Researcher: The target is a DUF4873 domain-containing protein from Streptomycetaceae.

Target sequence: MGTSSYEGPAMVLAGGLEIRVHAELTAETPRHGQTGWRGTLQAEEAGEDFESMHESHSGRLRLYDGREGAFTVTRAVQGFGRTTLRITGSGSIPF

Starting nanobody, numbered sequentially: EVQLVESGGGVVQPGGSLRLSCVASRITYRIYFMAWYRQTPGNQRDWLATIADSGEIYYADSVKGRFTVSRDNAKNTVYLQMNSLRPEDTALYYCRDMSGNYWGQGTLVTVSS

Folding the sequences together gives this model.
């Protein structure tokens, strides 16, 4: 299987703010041969800045070993003190 | 802005041990991740380990089982216990505040054979 993944803590870097999240990320090799990545970012008790990220918002994700990747938000879901963003990578795979 | 100071480097024989310290001061924000890196001349800094504010610790494969990270929150200090040292562990060791993206000045470890 040529799919790589990442699961663990990370930081969202947006507008000079740094927000701790749990990231679950998967790299994919599409049929056209271009490799992308996507996943979910989840924060408990997220502040207004994280909760205001909507479809098309962008940011950078810093993984626990310092690797970074750029992303855009494709969907935001909230419930019971938890905010989850579905994201797609807008550049190189950081994992 | 946070200030990081590493200490505890020195000269040690292969198989020996050292404990490095990283003291943080001027802290005006929550530090979620602290990390240890090392660098040899002409190379990029290599990530070694990260400790989260929750206490979770992650290690690079190259040091897993030989290096241990710990934290003393009362002293704002992170430690790197290095055991079974090898000549290839010779490097300048840095701590990094991954939240604010600040680095210390480094402490030199020499493992001479």
């Amino acid at each position: 299987m040529g799919t790589s993944s990442y699961e663990g803590p990370a930081m969202v870097l947006a507008g000079g703010l740094e927000i701790r999240v749990h990231a679950e990320l998967t790299a994919e090799t599409p049929r056209h041969g271009q490799t992308g990545w996507r996943g979910t970012l989840q924060a408990e008790e997220a502040g207004e800045d994280f909760e205001s990220m909507h479809e098309s918002h962008s940011g950078r994700l810093r993984l626990y070993d310092g690797r970074e990747g750029a992303f855009t938000v494709t969907r935001a879901v909230q419930g019971f003190g938890r905010t989850t963003l579905r994201i797609t990578g807008s550049g190189s795979i950081p994992f | 802005e946070v200030q990081l100071v590493e200490s505890g480097g020195g000269v040690v024989q292969p198989g020996g041990s050292l404990r490095l310290s990283c003291v943080a001061s001027r802290i005006t924000y929550r530090i979620y991740f602290m990390a240890w890196y090392r660098q040899t001349p002409g190379n990029q800094r290599d990530w070694l380990a990260t400790i989260a504010d929750s206490g979770e610790i992650y290690y690079a494969d190259s040091v897993k089982g030989r290096f241990t990270v710990s934290r003393d929150n009362a002293k704002n200090t992170v430690y790197l216990q290095m055991n079974s040292l090898r000549p290839e562990d010779t490097a300048l060791y840095y701590c990094r505040d991954m939240s604010g993206n600040y680095w210390g000045q480094g402490t030199l470890v020499t493992v001479s054979s």

Modeller: The complexes are modelled and the binding outcomes predicted from them, so neither is measured.

Researcher: Does Ser54→Asn + Arg96→His make the nanobody stickier to the target?

Modeller: No, it is predicted to be less sticky, so the starting design remains our reference. Binder Ser54 only grazes target Arg20, while binder Arg96 sits near the like-charged target Arg62. Easing that repulsion looks helpful, but this candidate has no reliable pose, and the old contacts do not explain the loss.

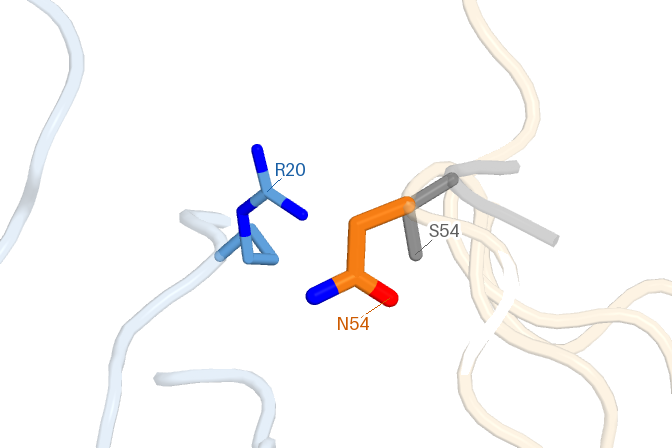
Ser54→Asn beside target Arg20, with the old side chain gray, the new one orange and the target blue. Dashes in these pictures mark polar contacts in a single prediction; a bond that most other predictions lack is treated as absent in the text.

Researcher: If only improved binding counts, does Tyr58→Asp + Ser99→Thr qualify?

Modeller: It doesn't; predicted binding falls sharply, with no dependable pose. Tyr58, in the binder's CDR2 loop, rests against target Pro9 and Tyr64, whereas binder Ser99 makes only glancing contact. A small acid probably replaces that ring poorly, though the two replacements are not separated here.

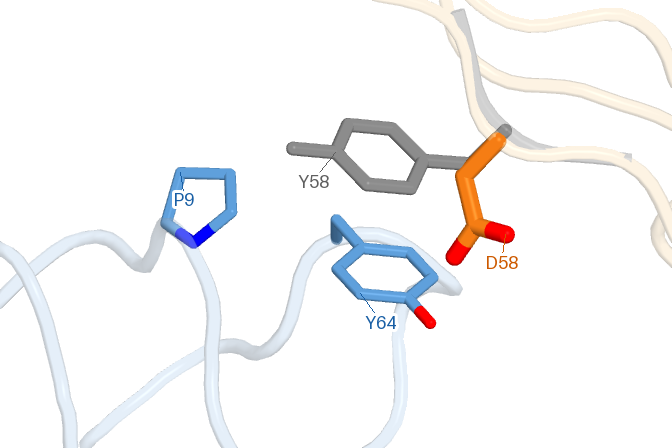
Tyr58→Asp on the reference pose, with target Pro9 and Tyr64.

Researcher: Is Phe33→Tyr + Ser54→Thr + Ser99→Asp worse at binding than the reference?

Modeller: Yes, far worse in the prediction, and its placement is uncertain. Phe33 in CDR1 covers target Pro9, Ala10 and Met11, a nonpolar stretch of strand that may not welcome a hydroxyl. The new Asp99 could also repel target Glu18.

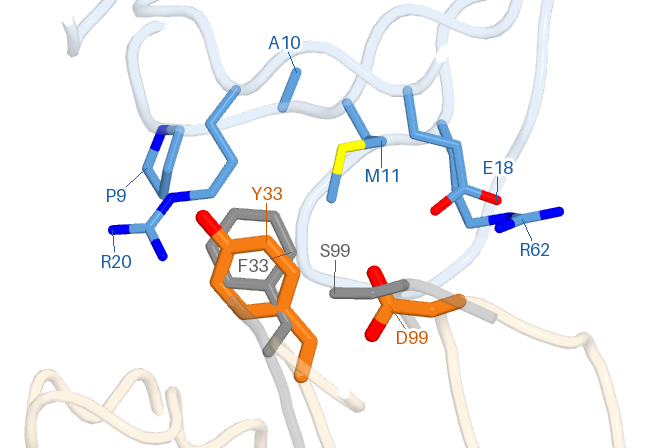
Phe33→Tyr + Ser99→Asp, with target Pro9, Ala10, Met11 and Glu18.

Researcher: Might Tyr32→Lys + Thr50→Pro + Tyr58→Ser bind more poorly?

Modeller: Yes, much poorer binding is expected, without a credible pose. In the reference, binder Tyr32 leans on target Met11 and Arg20, and binder Thr50 hydrogen-bonds to the backbone of target Tyr64. Lysine would bring like charge near that arginine, proline cannot donate the hydrogen bond, and serine lacks the ring at 58. All could contribute.

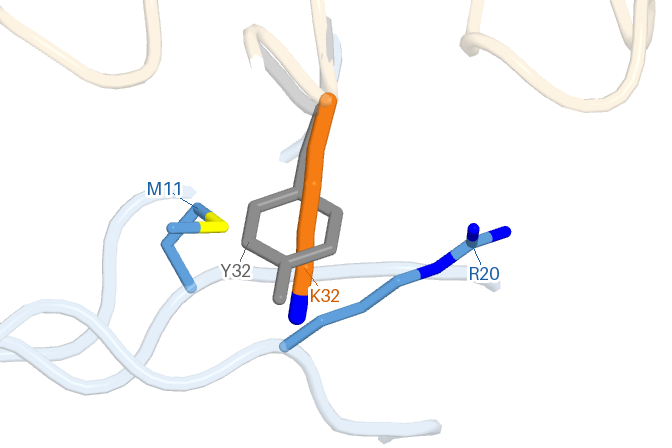
Tyr32→Lys on the reference pose, with target Met11 and Arg20.

Researcher: Does Tyr58→Ser alone tend to improve or spoil binding?

Modeller: It spoils predicted binding badly, again leaving no trustworthy pose. This isolates binder position 58: serine is presumably too short to cover target Pro9 and Tyr64 as tyrosine does.

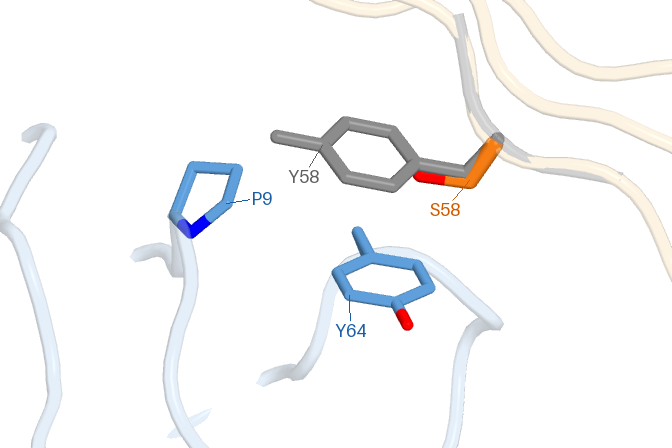
Tyr58→Ser on the reference pose, with target Pro9 and Tyr64.

Researcher: Does Phe33→His + Arg96→Lys + Met98→Gln make a better or a worse binder?

Modeller: A much worse one, by prediction, with no settled pose. Met98 in CDR3 lies against target Asp65 and Gly66 and makes a backbone hydrogen bond to target Arg62. Making both it and binder Phe33 more polar plausibly weakens packing, while lysine keeps the positive charge at 96.

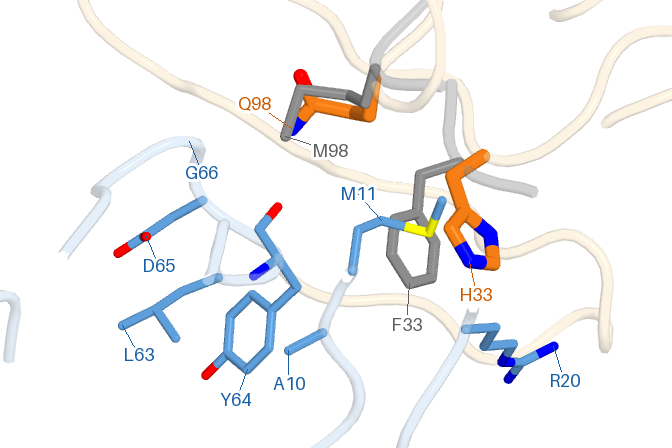
Phe33→His + Met98→Gln on the reference pose, with target Ala10, Met11, Asp65 and Gly66.

Researcher: Does Arg96→Tyr + Gly100→Met make it stickier?

Modeller: No, it is modelled as about equally sticky, so the reference stands. The like-charge pairing with target Arg62 disappears, but binder Tyr96 hardly reaches that residue, and binder Met100 only brushes target Glu18, as glycine does. Elsewhere, gains and losses may cancel: binder Phe33 picks up target Tyr64, for example, while binder Tyr32 leaves target Met11 and Arg20.

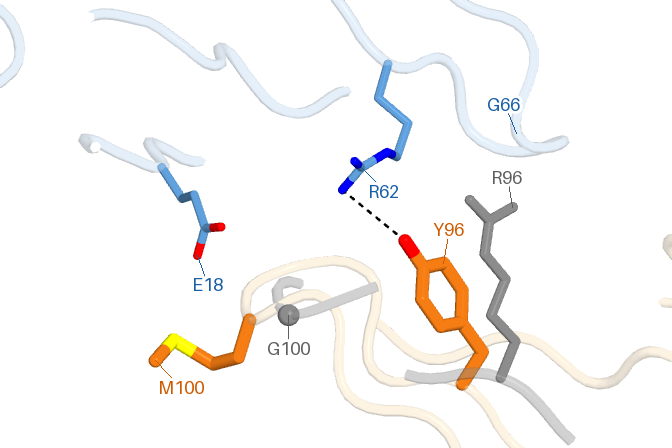
Arg96→Tyr + Gly100→Met, with target Glu18, Arg62 and Gly66.

Researcher: Does Ala52→Leu qualify as an improvement?

Modeller: It qualifies; predicted binding goes up, and this becomes the reference. Binder Ala52 scarcely meets target Arg20, whereas leucine reaches target Pro9, probably filling spare room with nonpolar surface. Binder Phe33 also gains contact with target Tyr64, and binder Arg30 forms a salt bridge with target Glu45.

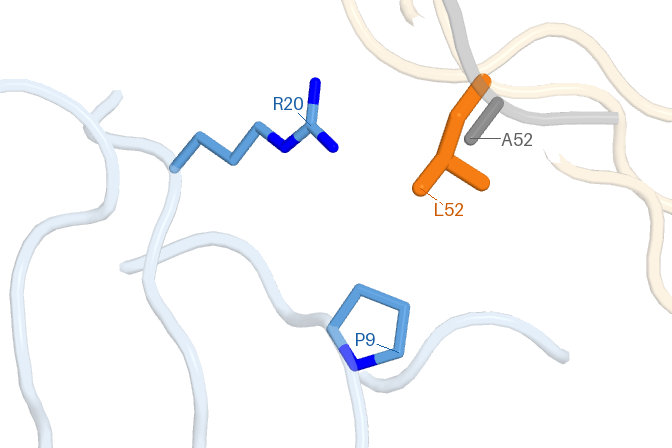
Ala52→Leu, with target Pro9 and Arg20.

Researcher: Is Phe33→Trp + Met98→Leu + Gly100→Lys worse than this new reference?

Modeller: No, it is predicted to be better, and all three carry forward. Binder Lys100 forms a salt bridge with target Glu18, which glycine cannot do. Binder Leu98 keeps the backbone hydrogen bond to target Arg62 and packs against it instead of target Tyr64, Asp65 and Gly66. Binder Trp33 still covers the nonpolar strand but loses target Tyr64, and the bridge from binder Arg30 goes too. The new charge pair is a plausible cause, but no replacement can take sole credit.

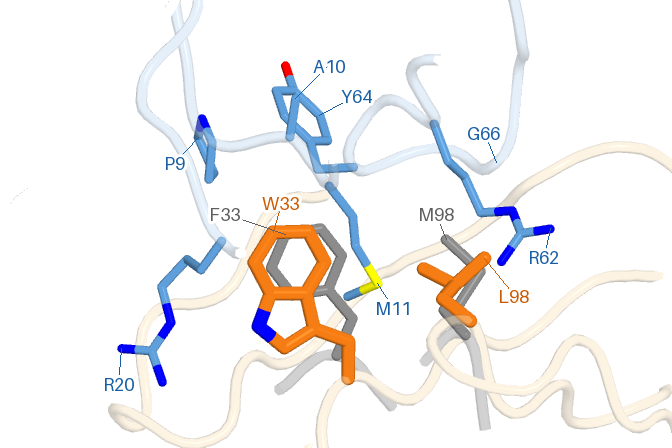
Phe33→Trp + Met98→Leu, with target Pro9, Met11, Arg62 and Tyr64.

Researcher: Might Trp33→Phe + Ser99→Arg weaken binding?

Modeller: No; it is expected to bind better, and becomes the reference. The restored Phe33 regains target Tyr64. Binder Arg99 gives up serine's backbone hydrogen bond to target Arg62, but keeps target Met11 and reaches target Glu18, whose opposite charge may suit it, although no salt bridge appears. Binder Trp47 adds a hydrogen bond to the backbone of target Tyr64, and binder Leu52 and Leu98 gain packing on target Arg20 and Tyr64, respectively.

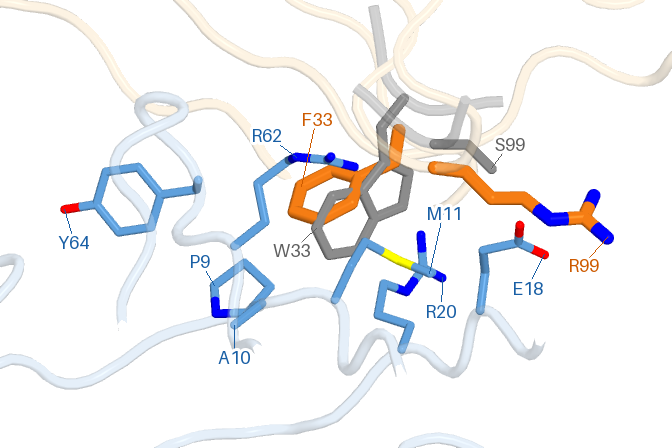
Trp33→Phe + Ser99→Arg, with target Met11, Glu18, Arg62 and Tyr64.

Researcher: Does Leu52→Tyr + Arg96→Tyr + Leu98→Phe tend to help or harm binding?

Modeller: It harms computed binding greatly, and the nanobody sits differently. Binder Tyr52 hydrogen-bonds to the target backbone at Val21 and His22, and binder Tyr96 does so at target Asp65. Binder Phe98 takes over target Pro9 from position 52 and loses the backbone bond to target Arg62. Three added rings may be too bulky for the earlier fit, and the fresh contacts apparently do not compensate.

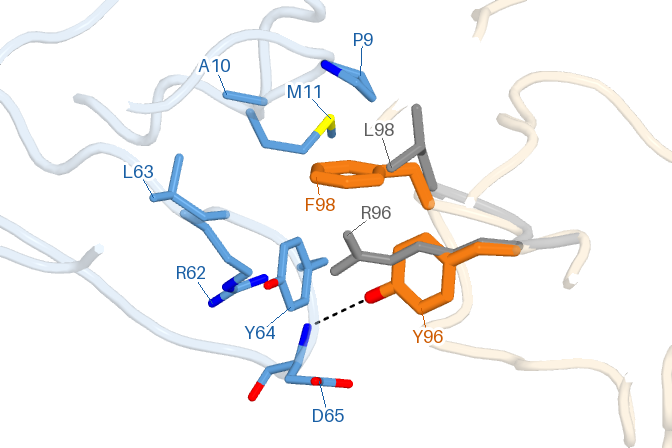
Arg96→Tyr + Leu98→Phe, with the reference laid onto the new pose beside target Pro9, Arg62, Tyr64 and Asp65.

Researcher: Is the binder better or worse with Phe33→Leu + Tyr58→Phe + Leu98→Glu?

Modeller: Far worse, as predicted here, with no convincing pose. Leucine may cover less of the target strand than binder Phe33, and glutamate puts charge where binder Leu98 meets target Tyr64, albeit near target Arg62. Position 58 keeps its ring, but the cost of losing its hydroxyl cannot be separated out.

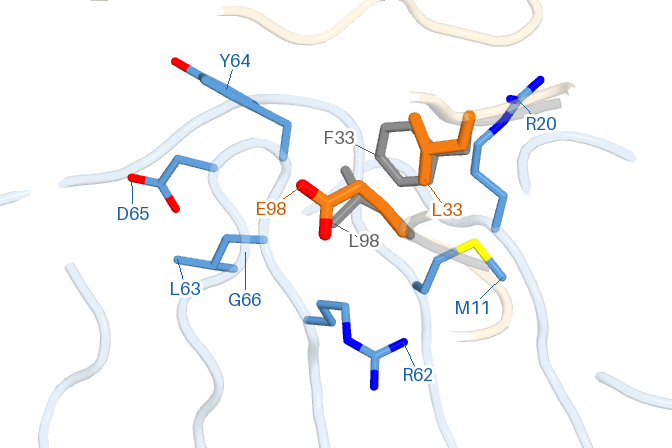
Phe33→Leu + Leu98→Glu on the reference pose, with target Met11, Arg20, Arg62 and Tyr64.

Researcher: Does Tyr32→Arg + Phe33→Leu + Leu98→Gln make it stickier?

Modeller: No, it is predicted to be far less sticky, and cannot be placed reliably. Binder Arg32 would face the like-charged target Arg20, where tyrosine packs. Once more, removing the ring at 33 and making 98 polar may weaken the packing around target Tyr64.

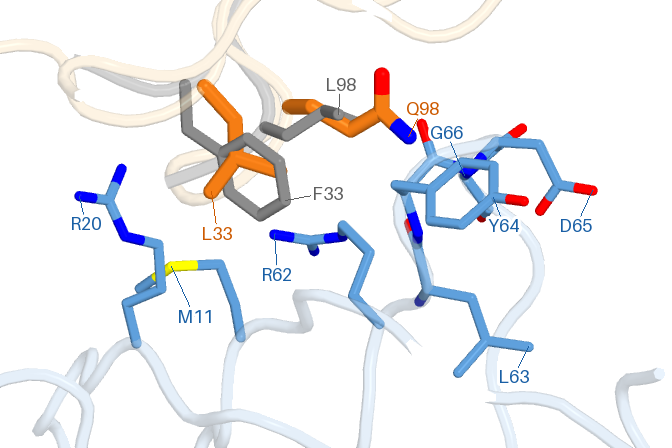
Phe33→Leu + Leu98→Gln on the reference pose, with target Met11, Arg20, Arg62 and Tyr64.

Researcher: Would Tyr32→Lys + Phe33→Trp + Arg99→Asp count as a gain?

Modeller: It wouldn't; modelled binding goes down. Binder Lys32 still touches target Arg20 but adds like charge, and binder Asp99 only skims target Met11 and Glu18. Binder Trp33 keeps phenylalanine's partners, so the charge changes seem the likelier causes. The contacts recently gained by binder Trp47, Leu52 and Leu98 also vanish.

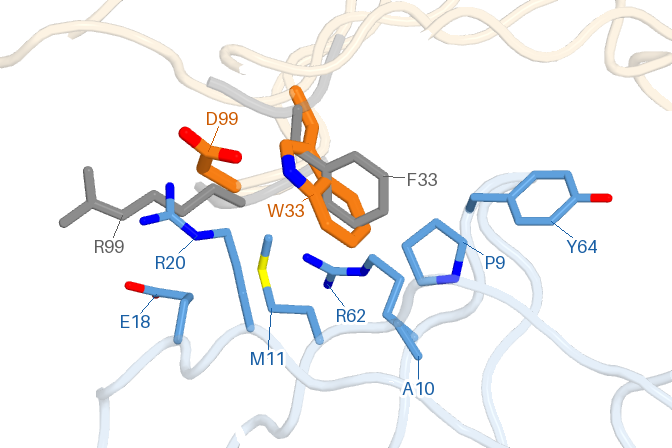
Phe33→Trp + Arg99→Asp, with target Met11, Glu18, Arg20 and Tyr64.

Researcher: Is Ser54→Asp + Asn101→Ser worse than the reference?

Modeller: Yes, it is predicted to be worse. Binder position 54, previously without a steady partner, gains a salt bridge to target Arg20, but shortening binder Asn101 largely removes its packing on target Arg62. That loss may outweigh the bridge, particularly as binder Asp53 already pairs with target Arg20.

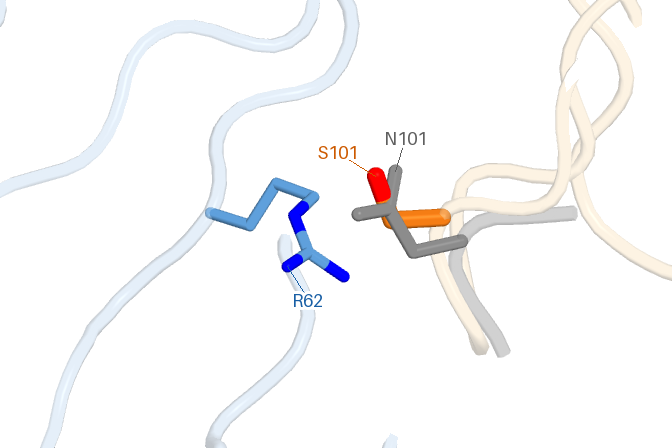
Asn101→Ser beside target Arg62.

Researcher: Might Phe33→Arg + Thr50→Val + Tyr58→Gln bind more poorly?

Modeller: Yes, much poorer binding is expected, and no clear pose emerges. Both rings against target Pro9 and Tyr64 give way to polar side chains, and valine lacks the hydroxyl that binder Thr50 offers the target backbone. Together these probably undo the core of the interface.

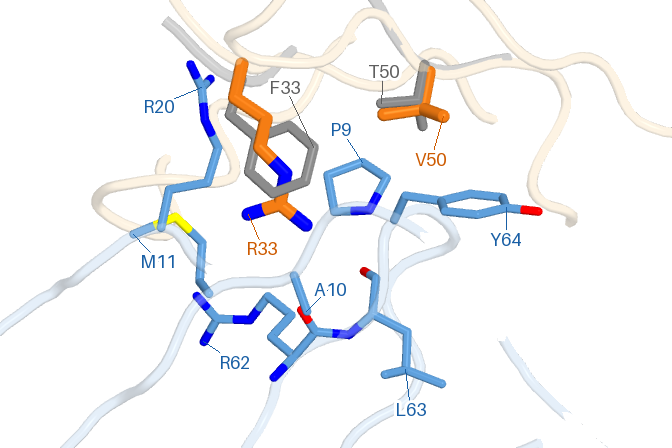
Phe33→Arg + Thr50→Val on the reference pose, with target Pro9, Met11, Arg20 and Tyr64.

Researcher: Which design comes out best overall?

Modeller: The one carrying Ala52→Leu + Met98→Leu + Ser99→Arg + Gly100→Lys, with Phe33 restored. It is predicted to bind far better than the start, with a confidently modelled interface.

Final sequence: EVQLVESGGGVVQPGGSLRLSCVASRITYRIYFMAWYRQTPGNQRDWLATILDSGEIYYADSVKGRFTVSRDNAKNTVYLQMNSLRPEDTALYYCRDLRKNYWGQGTLVTVSS

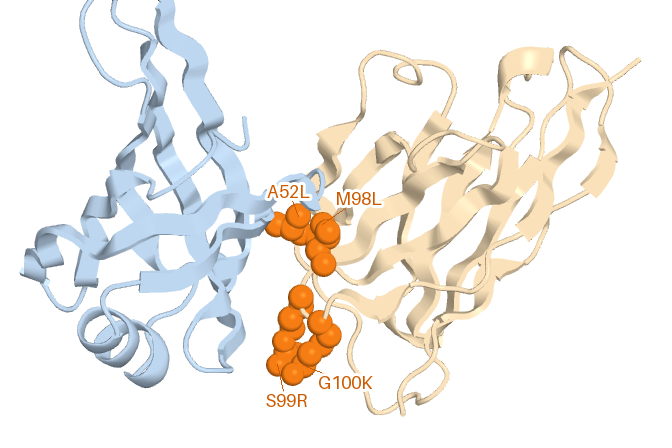
The final complex, with the target pale blue, the binder pale orange and side chains that differ from the start as orange spheres.

Researcher: What does this target want from a binder?

Modeller: The predictions favor aromatic and nonpolar cover over target Pro9, Ala10, Met11 and Tyr64, supplied by binder Phe33 and Tyr58 with leucines at 52 and 98. Only positions 52 and 58 are isolated by single replacements.

Around that core, the favored design keeps binder Tyr37, Trp47 and Thr50 hydrogen-bonded to the target backbone at Tyr64 and Asp65. Binder Tyr32 and Asp53 meet target Arg20, binder Asn101 meets target Arg62, and long positive side chains at binder 99 and 100 face target Glu18.

The predictions disfavor a small polar residue at binder 58. They also go against combinations that remove the ring at 33, make 98 polar, put positive charge at 32 or an acid at 99, or add rings at 52, 96 and 98 together.